The starting design was a 63-residue, three-helix minibinder set against the bacterial transcriptional regulator SlyA.

Target sequence: MGPKNFIGFEIRTLSNLIKRRGESSKVIGEADKITGMHGWVIGYLYDNLRKGDVFQRDLEAEFSIRRPTATGILQLMEKNGLIERVPVDYDARLKKLVLTPKAIAIHEKVDMEINLIEEEMTKGLTKEEINSFLSILRKIKKNME

Starting binder: MSEEEMDRLVDELIELAEKRAEKKGPDDEKAVRAVSRRGYLFQLFGVSEEDVELLKAIIRDLQ

This is the structural model for those sequences.
């Protein structure tokens, strides 16, 4: 005996509602110079600012991408004012990747908005319900692989 | 490229990125949350036309 409703239909409906909520966000709309691709790199740099200098080769390793691909991403982000390449004091030949104030501000606003959307979605749910739901979703994903 | 075609490319990228995160430790809560947040950004922001060739390059590299 299965569920009363088809879970595939409900998952698709929920996914569409979440996407629409993001599209209607004023914060998301104001961040129109950021794509999801740039957001991965910005997020990575943001999380690693205090751990040491980050170079292009670190991006290549973290994201498992080849050098030409990483170069293309970084060139576009540099053109859009999201990163800079800055010489390091200990080696005149090396340039580290640094987020601009623009990129930091955008990341922080978007991260707060994502958290707000997550709070809206989970209103009325307990931690146990949320964790159980995530566990079920992971199992379903494995079955569909 | 149509918006539908871009959506399919984004979906493919997210799937490949999730598979790579599972190989590092499928029950590693930190790694799973990092991939989930990054996938969420793709769904919220989409991909511009100027990013298309880079998106295709990333997909090839991840395969």
């Amino acid at each position: 005996m299965g569920p009363k409703n088809f879970i595939g239909f409900e998952i698709r409906t929920l996914s569409n509602l979440i996407k629409r909520r993001g599209e209607s966000s004023k914060v998301i709309g104001e961040a129109d110079k950021i794509t999801g691709m740039h957001g991965w790199v910005i997020g990575y740099l943001y999380d690693n600012l205090r751990k040491g200098d980050v170079f292009q080769r670190d991006l290549e390793a973290e994201f498992s991408i080849r050098r030409p691909t990483a170069t293309g991403i970084l060139q576009l982000m540099e053109k859009n004012g999201l990163i800079e390449r800055v010489p390091v004091d200990y080696d005149a030949r090396l340039k580290k990747l640094v987020l601009t104030p623009k990129a930091i501000a955008i990341h922080e606003k978007v991260d707060m908005e994502i958290n707000l959307i997550e709070e809206e979605m989970t209103k009325g749910l307990t931690k146990e319900e949320i964790n159980s739901f995530l566990s079920i979703l992971r199992k379903i994903k494995k079955n569909m692989e | 490229m149509s918006e539908e075609e871009m959506d399919r490319l984004v979906d493919e990228l997210i799937e490949l990125a999730e598979k790579r995160a599972e190989k590092k430790g499928p029950d590693d809560e930190k790694a799973v949350r990092a991939v989930s947040r990054r996938g969420y950004l793709f769904q919220l922001f989409g991909v511009s036309e100027e990013d298309v060739e880079l998106l295709k390059a990333i997909i090839r590299d991840l395969q």

Every structure and binding outcome here was computed, and none was measured. Binder helix 2 laid Y40, L41, F42 and F45 on a largely nonpolar surface that included target G36, M37, W40, V110 and I114. Helix 3 set L54 and I58 around target M37 and I73, while helix 1 supplied salt bridges and a contact with target W40. Each variant was built on the best design so far, which I call the reference, and compared with it.

Swapping in F42Q and Q43Y left the design a far weaker predicted binder. F42 on helix 2 had rested against target G36, M37 and W40, whereas binder Q43 had no steady partner. The variant could not be placed reliably. Trading a nonpolar ring for an amide was a plausible cause, though the mutations were not separated.

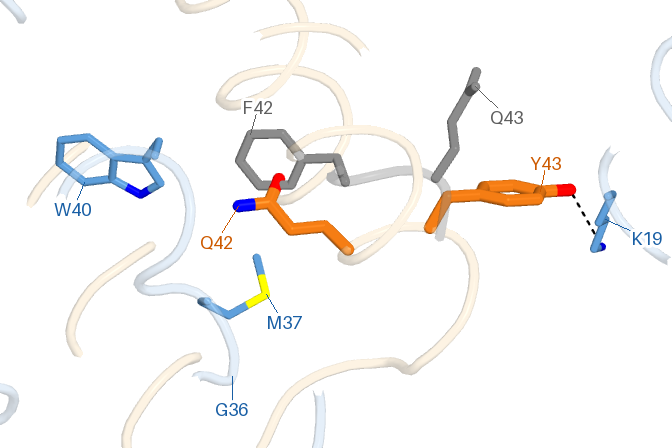
F42Q and Q43Y near target K19, G36, M37 and W40, with old side chains in gray, new ones in orange and target residues in blue. The close-ups each come from a single predicted structure, whose polar contacts are dashed; the description keeps to bonds found in a majority of the models.

With D7Y, the binder was expected to bind far less avidly. D7 on helix 1 had formed a salt bridge with target K19, and no dependable pose emerged after the change. Tyrosine is uncharged and much larger, so either the lost charge pair or the added bulk could have been responsible.

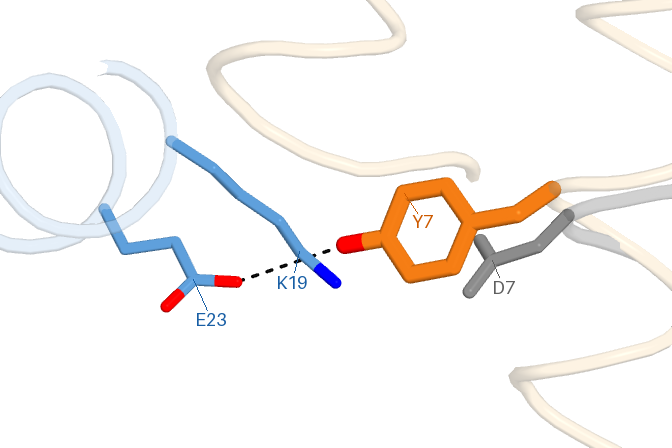
D7Y beside target K19 and E23.

For the binder carrying F45Q and D51T, modelled association was strongly disfavored. F45 on helix 2 had covered target T35 and V110, and D51 on helix 3 had hydrogen-bonded to that same threonine and leaned on target M37. The variant had no trustworthy placement. Losing an aromatic face and altering a hydrogen-bond partner could each have hurt.

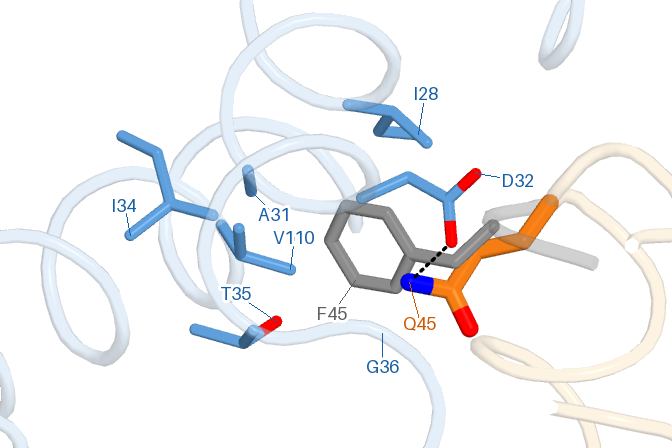
F45Q among target I34, T35, G36 and V110.

Carrying R38A and D51G, the binder was predicted to attach far less firmly. R38 on helix 2 had lain along target W40 and F63 and paired with target E62. Glycine removed the binder side chain that bonded to target T35, and it also tends to destabilize helices. With no reliable pose, the blame could not be divided.

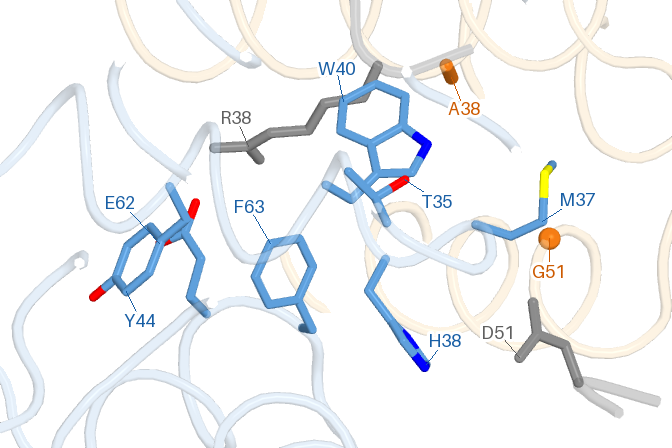
R38A and D51G with target T35, M37, W40, E62 and F63.

Once L13F was introduced, the target was held more tightly in the prediction, and this variant became the reference. Both leucine and phenylalanine at this helix 1 position met target W40, but the ring probably offered the indole a broader surface. Binder K24 also gained hydrogen bonds to the backbone of target A61 and E62, while binder R38 lost its salt bridge to the latter.

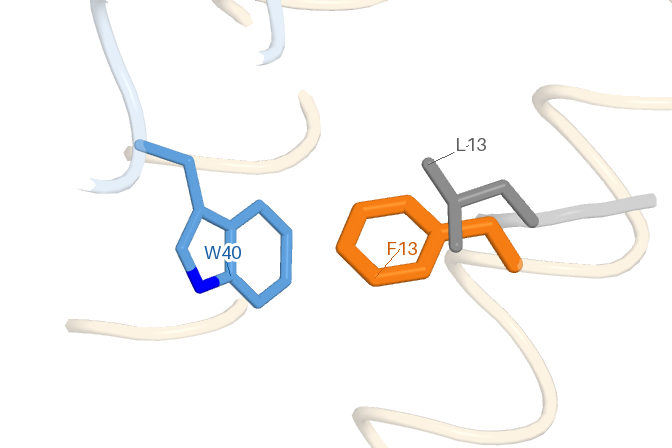
L13F against target W40.

Applied to the new reference, D28W and D51Q strongly disfavored computed binding. Binder loop residue D28 had made no steady contact, and the tryptophan reached target E62. Binder Q51 kept target M37 but lacked the aspartate's hydrogen bond to target T35, and binder Y40 no longer rested on target E118. Either mutation could have driven the loss.

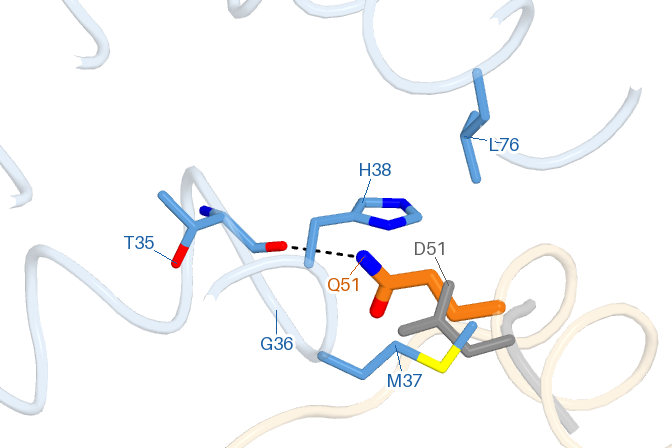
D51Q near target T35, M37, H38 and L76.

Swapping in D28W alone also gave a far weaker predicted binder, so the preceding loss did not require D51Q. Neither side chain at position 28 steadily touched the target, yet binder Y40 lost its hydrogen bond and packing with target E118, and binder F42 left target G36. New contacts elsewhere did not compensate. An indirect effect through the loop's shape seemed likely.

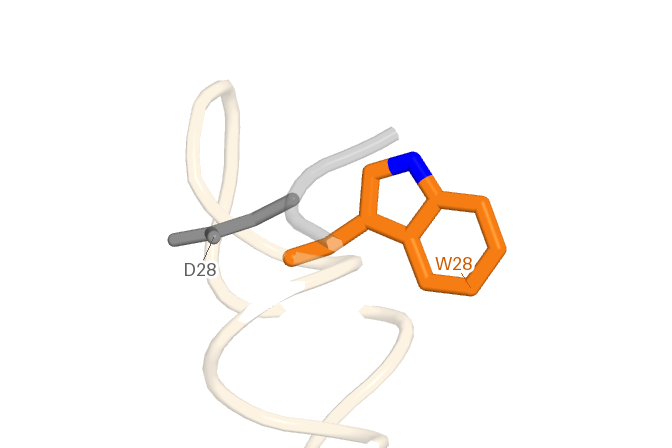
D28W, with the old binder laid onto the new pose and no target residue close enough to draw.

With A31V and F42M, both on helix 2, the binder was expected to bind less avidly. The valine only grazed target E62, where alanine had made no steady contact. Methionine kept target M37 but gave up target G36 and W40, suggesting that a flexible chain covered this patch less well than a flat ring. Binder Y40 again lost target E118.

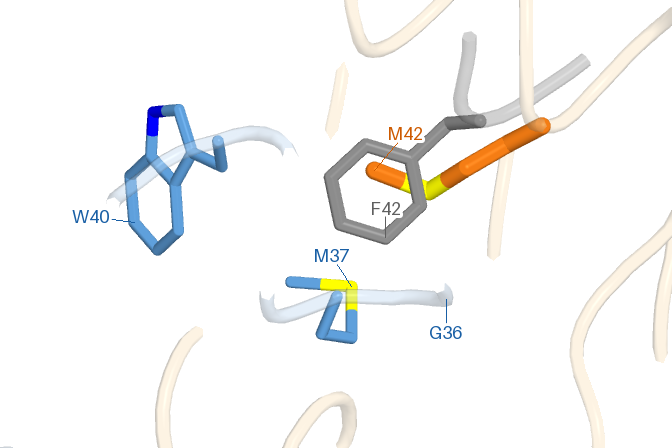
F42M beside target G36, M37 and W40.

For the binder carrying D28W and K30Q, predicted association was strongly disfavored. Neither the loop position nor position 30 on helix 2 had a steady partner before or after, and binder K24 lost its bond to the backbone of target A61. The contacts explained little, but the result matched D28W alone.

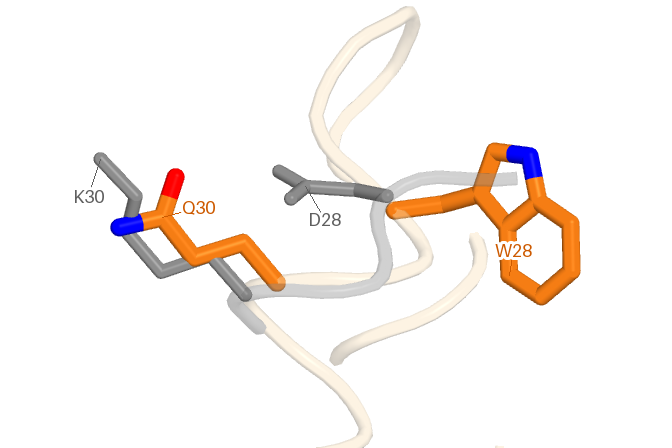
K30Q and D28W, with no target residue near enough to be drawn.

Carrying S48Y and L54V, the binder attached less firmly in the model. The loop tyrosine settled on target T35, which serine had only brushed. On helix 3, L54 had spanned target M37, G72, I73 and L76, and valine fell short of G72 and L76. That lost reach may have outweighed anything the tyrosine added.

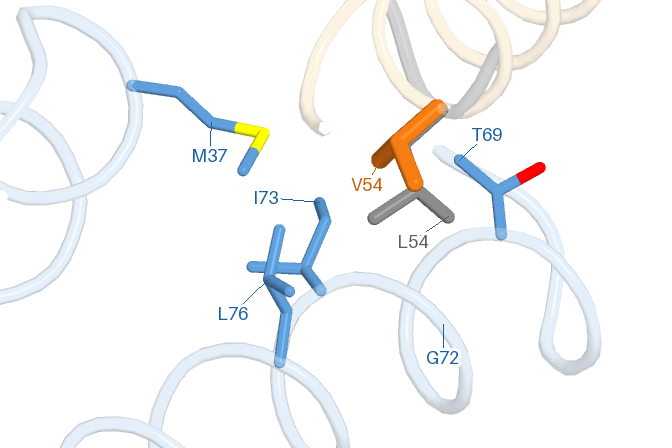
L54V among target M37, G72, I73 and L76.

With A31V on its own, the predicted hold on the target was far weaker. The alanine had no steady contact to lose, and the variant could not be placed with confidence. Branched valine suits helices less well than alanine, but that did not explain why the loss had been milder alongside F42M.

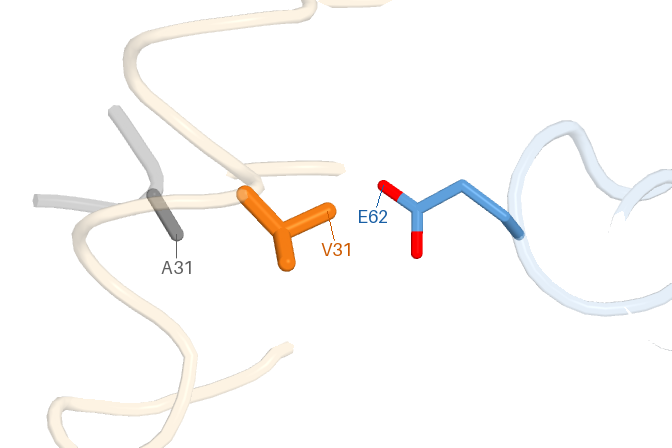
A31V near target E62, with the variant laid onto the earlier design's pose.

Applied together, F42M and I58V disfavored modelled binding. The methionine again missed target W40. I58 on helix 3 had fitted against target M37, I65 and I73, whereas the smaller valine met target W40 instead. Hydrogen bonds to target T35 and E118 also disappeared, consistent with a reshaped nonpolar center disturbing its surroundings.

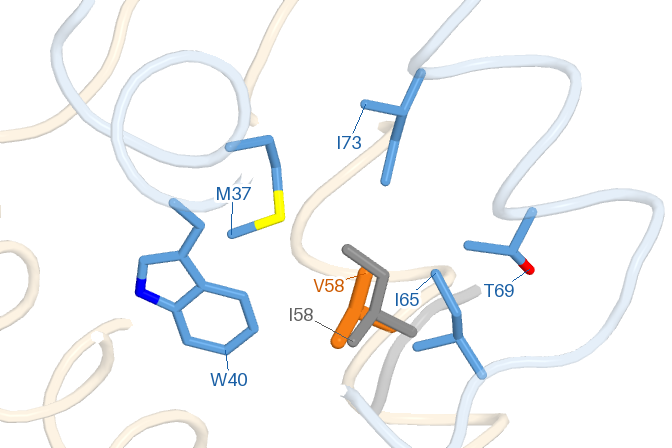
I58V with target M37, W40, I65 and I73.

Swapping in R38W and L54E left a far weaker predicted binder. In the reference, binder R38 lay against target W40 and paired with target D47, and the variant had no credible pose. Putting a carboxylate in leucine's place among target M37, I73 and L76 was probably costly, although the bulky tryptophan may have contributed.

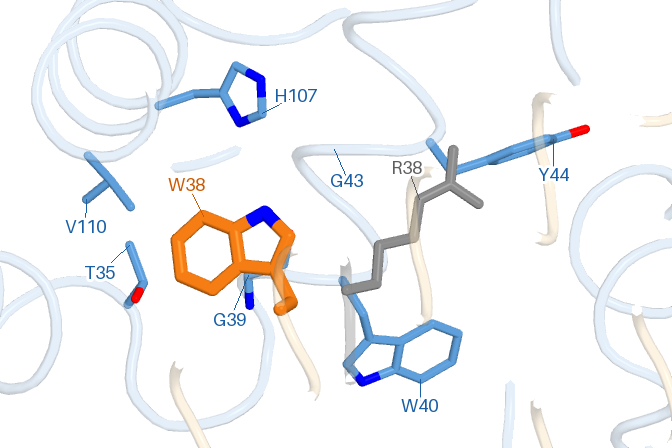
R38W near target G39, W40, G43 and Y44.

With K24Y and R38H, the binder was expected to bind less avidly. K24 on helix 1 had bonded to the backbone of target A61 and E62 and paired with that glutamate's charge, while tyrosine found no steady partner. Histidine kept target W40 and bonded to the backbone of target G39, but lost the salt bridge to target D47. Losing the lysine's network was one plausible cause.

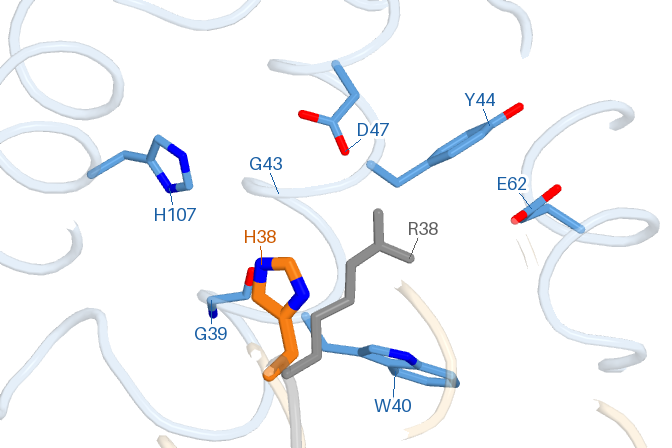
R38H beside target G39, W40 and D47.

For the binder carrying E18K and K24R on helix 1, computed association was disfavored. E18K turned a salt bridge with target K141 into a meeting of positive charges. The arginine kept the salt bridge to target E62 without lysine's backbone hydrogen bonds, and binder D51 lost target T35. Any of these could have mattered.

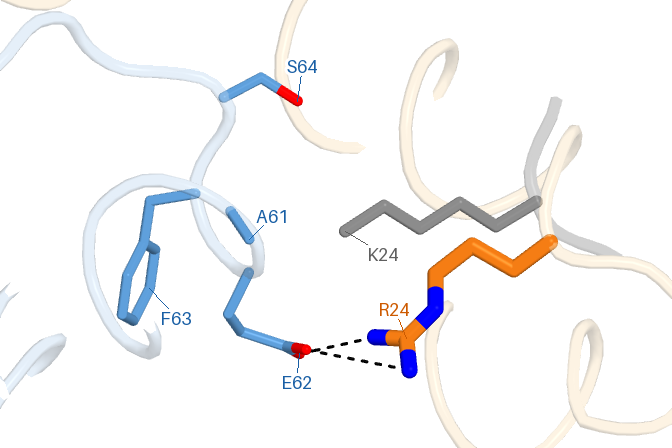
K24R near target A61, E62, F63 and S64.

Carrying G46P and L62S, the binder was predicted to attach less firmly. Binder loop residue G46 had made a backbone hydrogen bond with target G36. Proline, which is rigid and lacks an amide hydrogen, merely skimmed that region. At the end of helix 3, serine retained little of leucine's contact with target S64, so both mutations plausibly cost something.

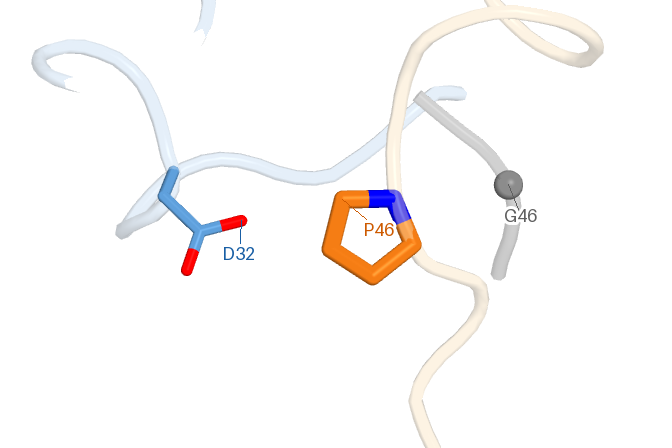
G46P beside target D32.

Once K30Q and R38A were introduced, the modelled hold on the target was tighter, and both were carried forward. Binder Q30 now rested on target D47, where lysine had made no steady contact. Alanine gave up arginine's salt bridge to that aspartate but sat against target G36 and W40, and binder L41 also reached G36. A small side chain may have let helix 2 settle closer, though neither mutation was isolated. Each had earlier appeared in a losing pair.

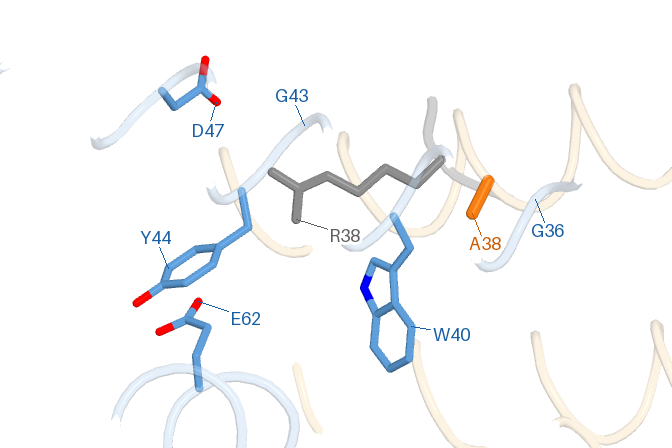
R38A with target G36, W40 and D47.

Applied to this reference, Q43E was about neutral for predicted binding and was not kept. Glutamine on helix 2 had only brushed target K19, and glutamate did little more with target S15 and K19. It formed no salt bridge, while binder E3 lost its own with that lysine. A nearby opposite charge did not guarantee a gain.

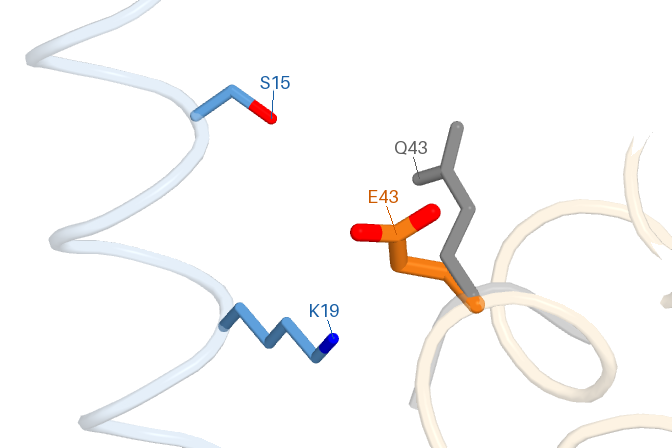
Q43E near target S15 and K19.

Swapping in V10I and D51Q produced a stronger predicted binder, which became the reference. Position 10 on helix 1 had no steady target contact either way. Binder Q51 kept the aspartate's contacts with target T35 and M37 and added a hydrogen bond to target H38, while binder D7, F42 and F45 regained target K19, W40 and T35, respectively. Glutamine's reach may have helped, but it had not made these hydrogen bonds alongside D28W, and isoleucine could have acted within the binder.

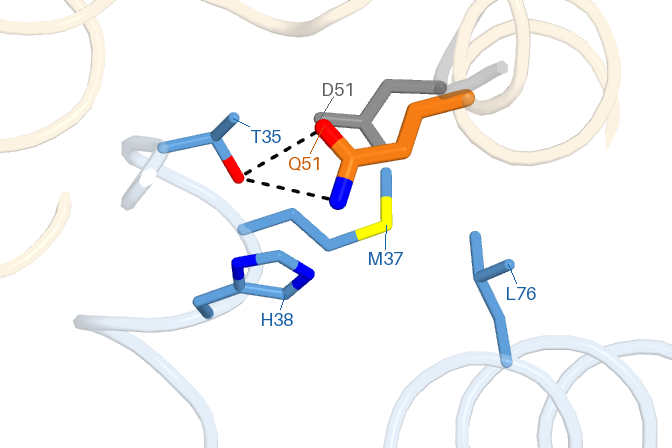
D51Q among target T35, M37, H38 and L76.

That design, carrying V10I, L13F, K30Q, R38A and D51Q, was the best overall. It had a confidently modelled interface and was predicted to bind far better than the start.

Final binder: MSEEEMDRLIDEFIELAEKRAEKKGPDDEQAVRAVSRAGYLFQLFGVSEEQVELLKAIIRDLQ

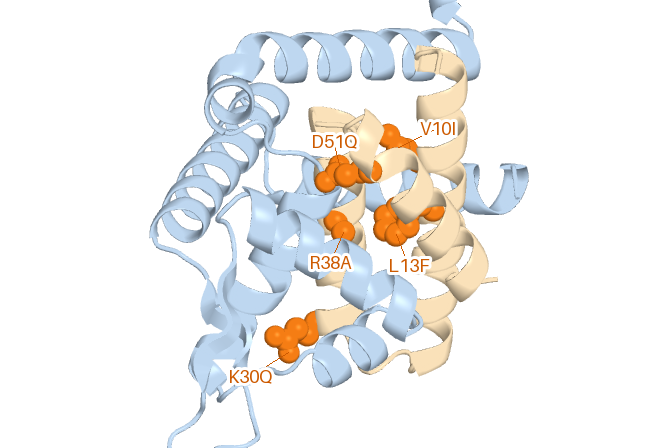
The final complex, with the target in pale blue, the binder in pale orange and side chains that differ from the start as orange spheres.

For this face of SlyA, the predictions favored generous nonpolar cover around target M37 and W40, with aromatic rings at binder 13 and 42 and full-length aliphatic chains at 54 and 58, plus binder F45 against target T35 and V110. Around that center they favored an acid at binder 7 for target K19, an acid at 18 for target K141, lysine at 24 for the backbone of target E62, and glycine at 46. The best combination also had alanine at binder 38 with glutamine at 30, and glutamine at 51, bonding to target T35 and H38, with isoleucine at 10. Of these preferences, only those at 7 and 13 rested on single mutations.

The predictions disfavored variants that shortened the central nonpolar side chains or made them polar, faced target K141 with a positive charge, or put proline at binder 46. They also went against tryptophan at binder 28 and valine at 31, even though the original residues there made no steady contact with the target.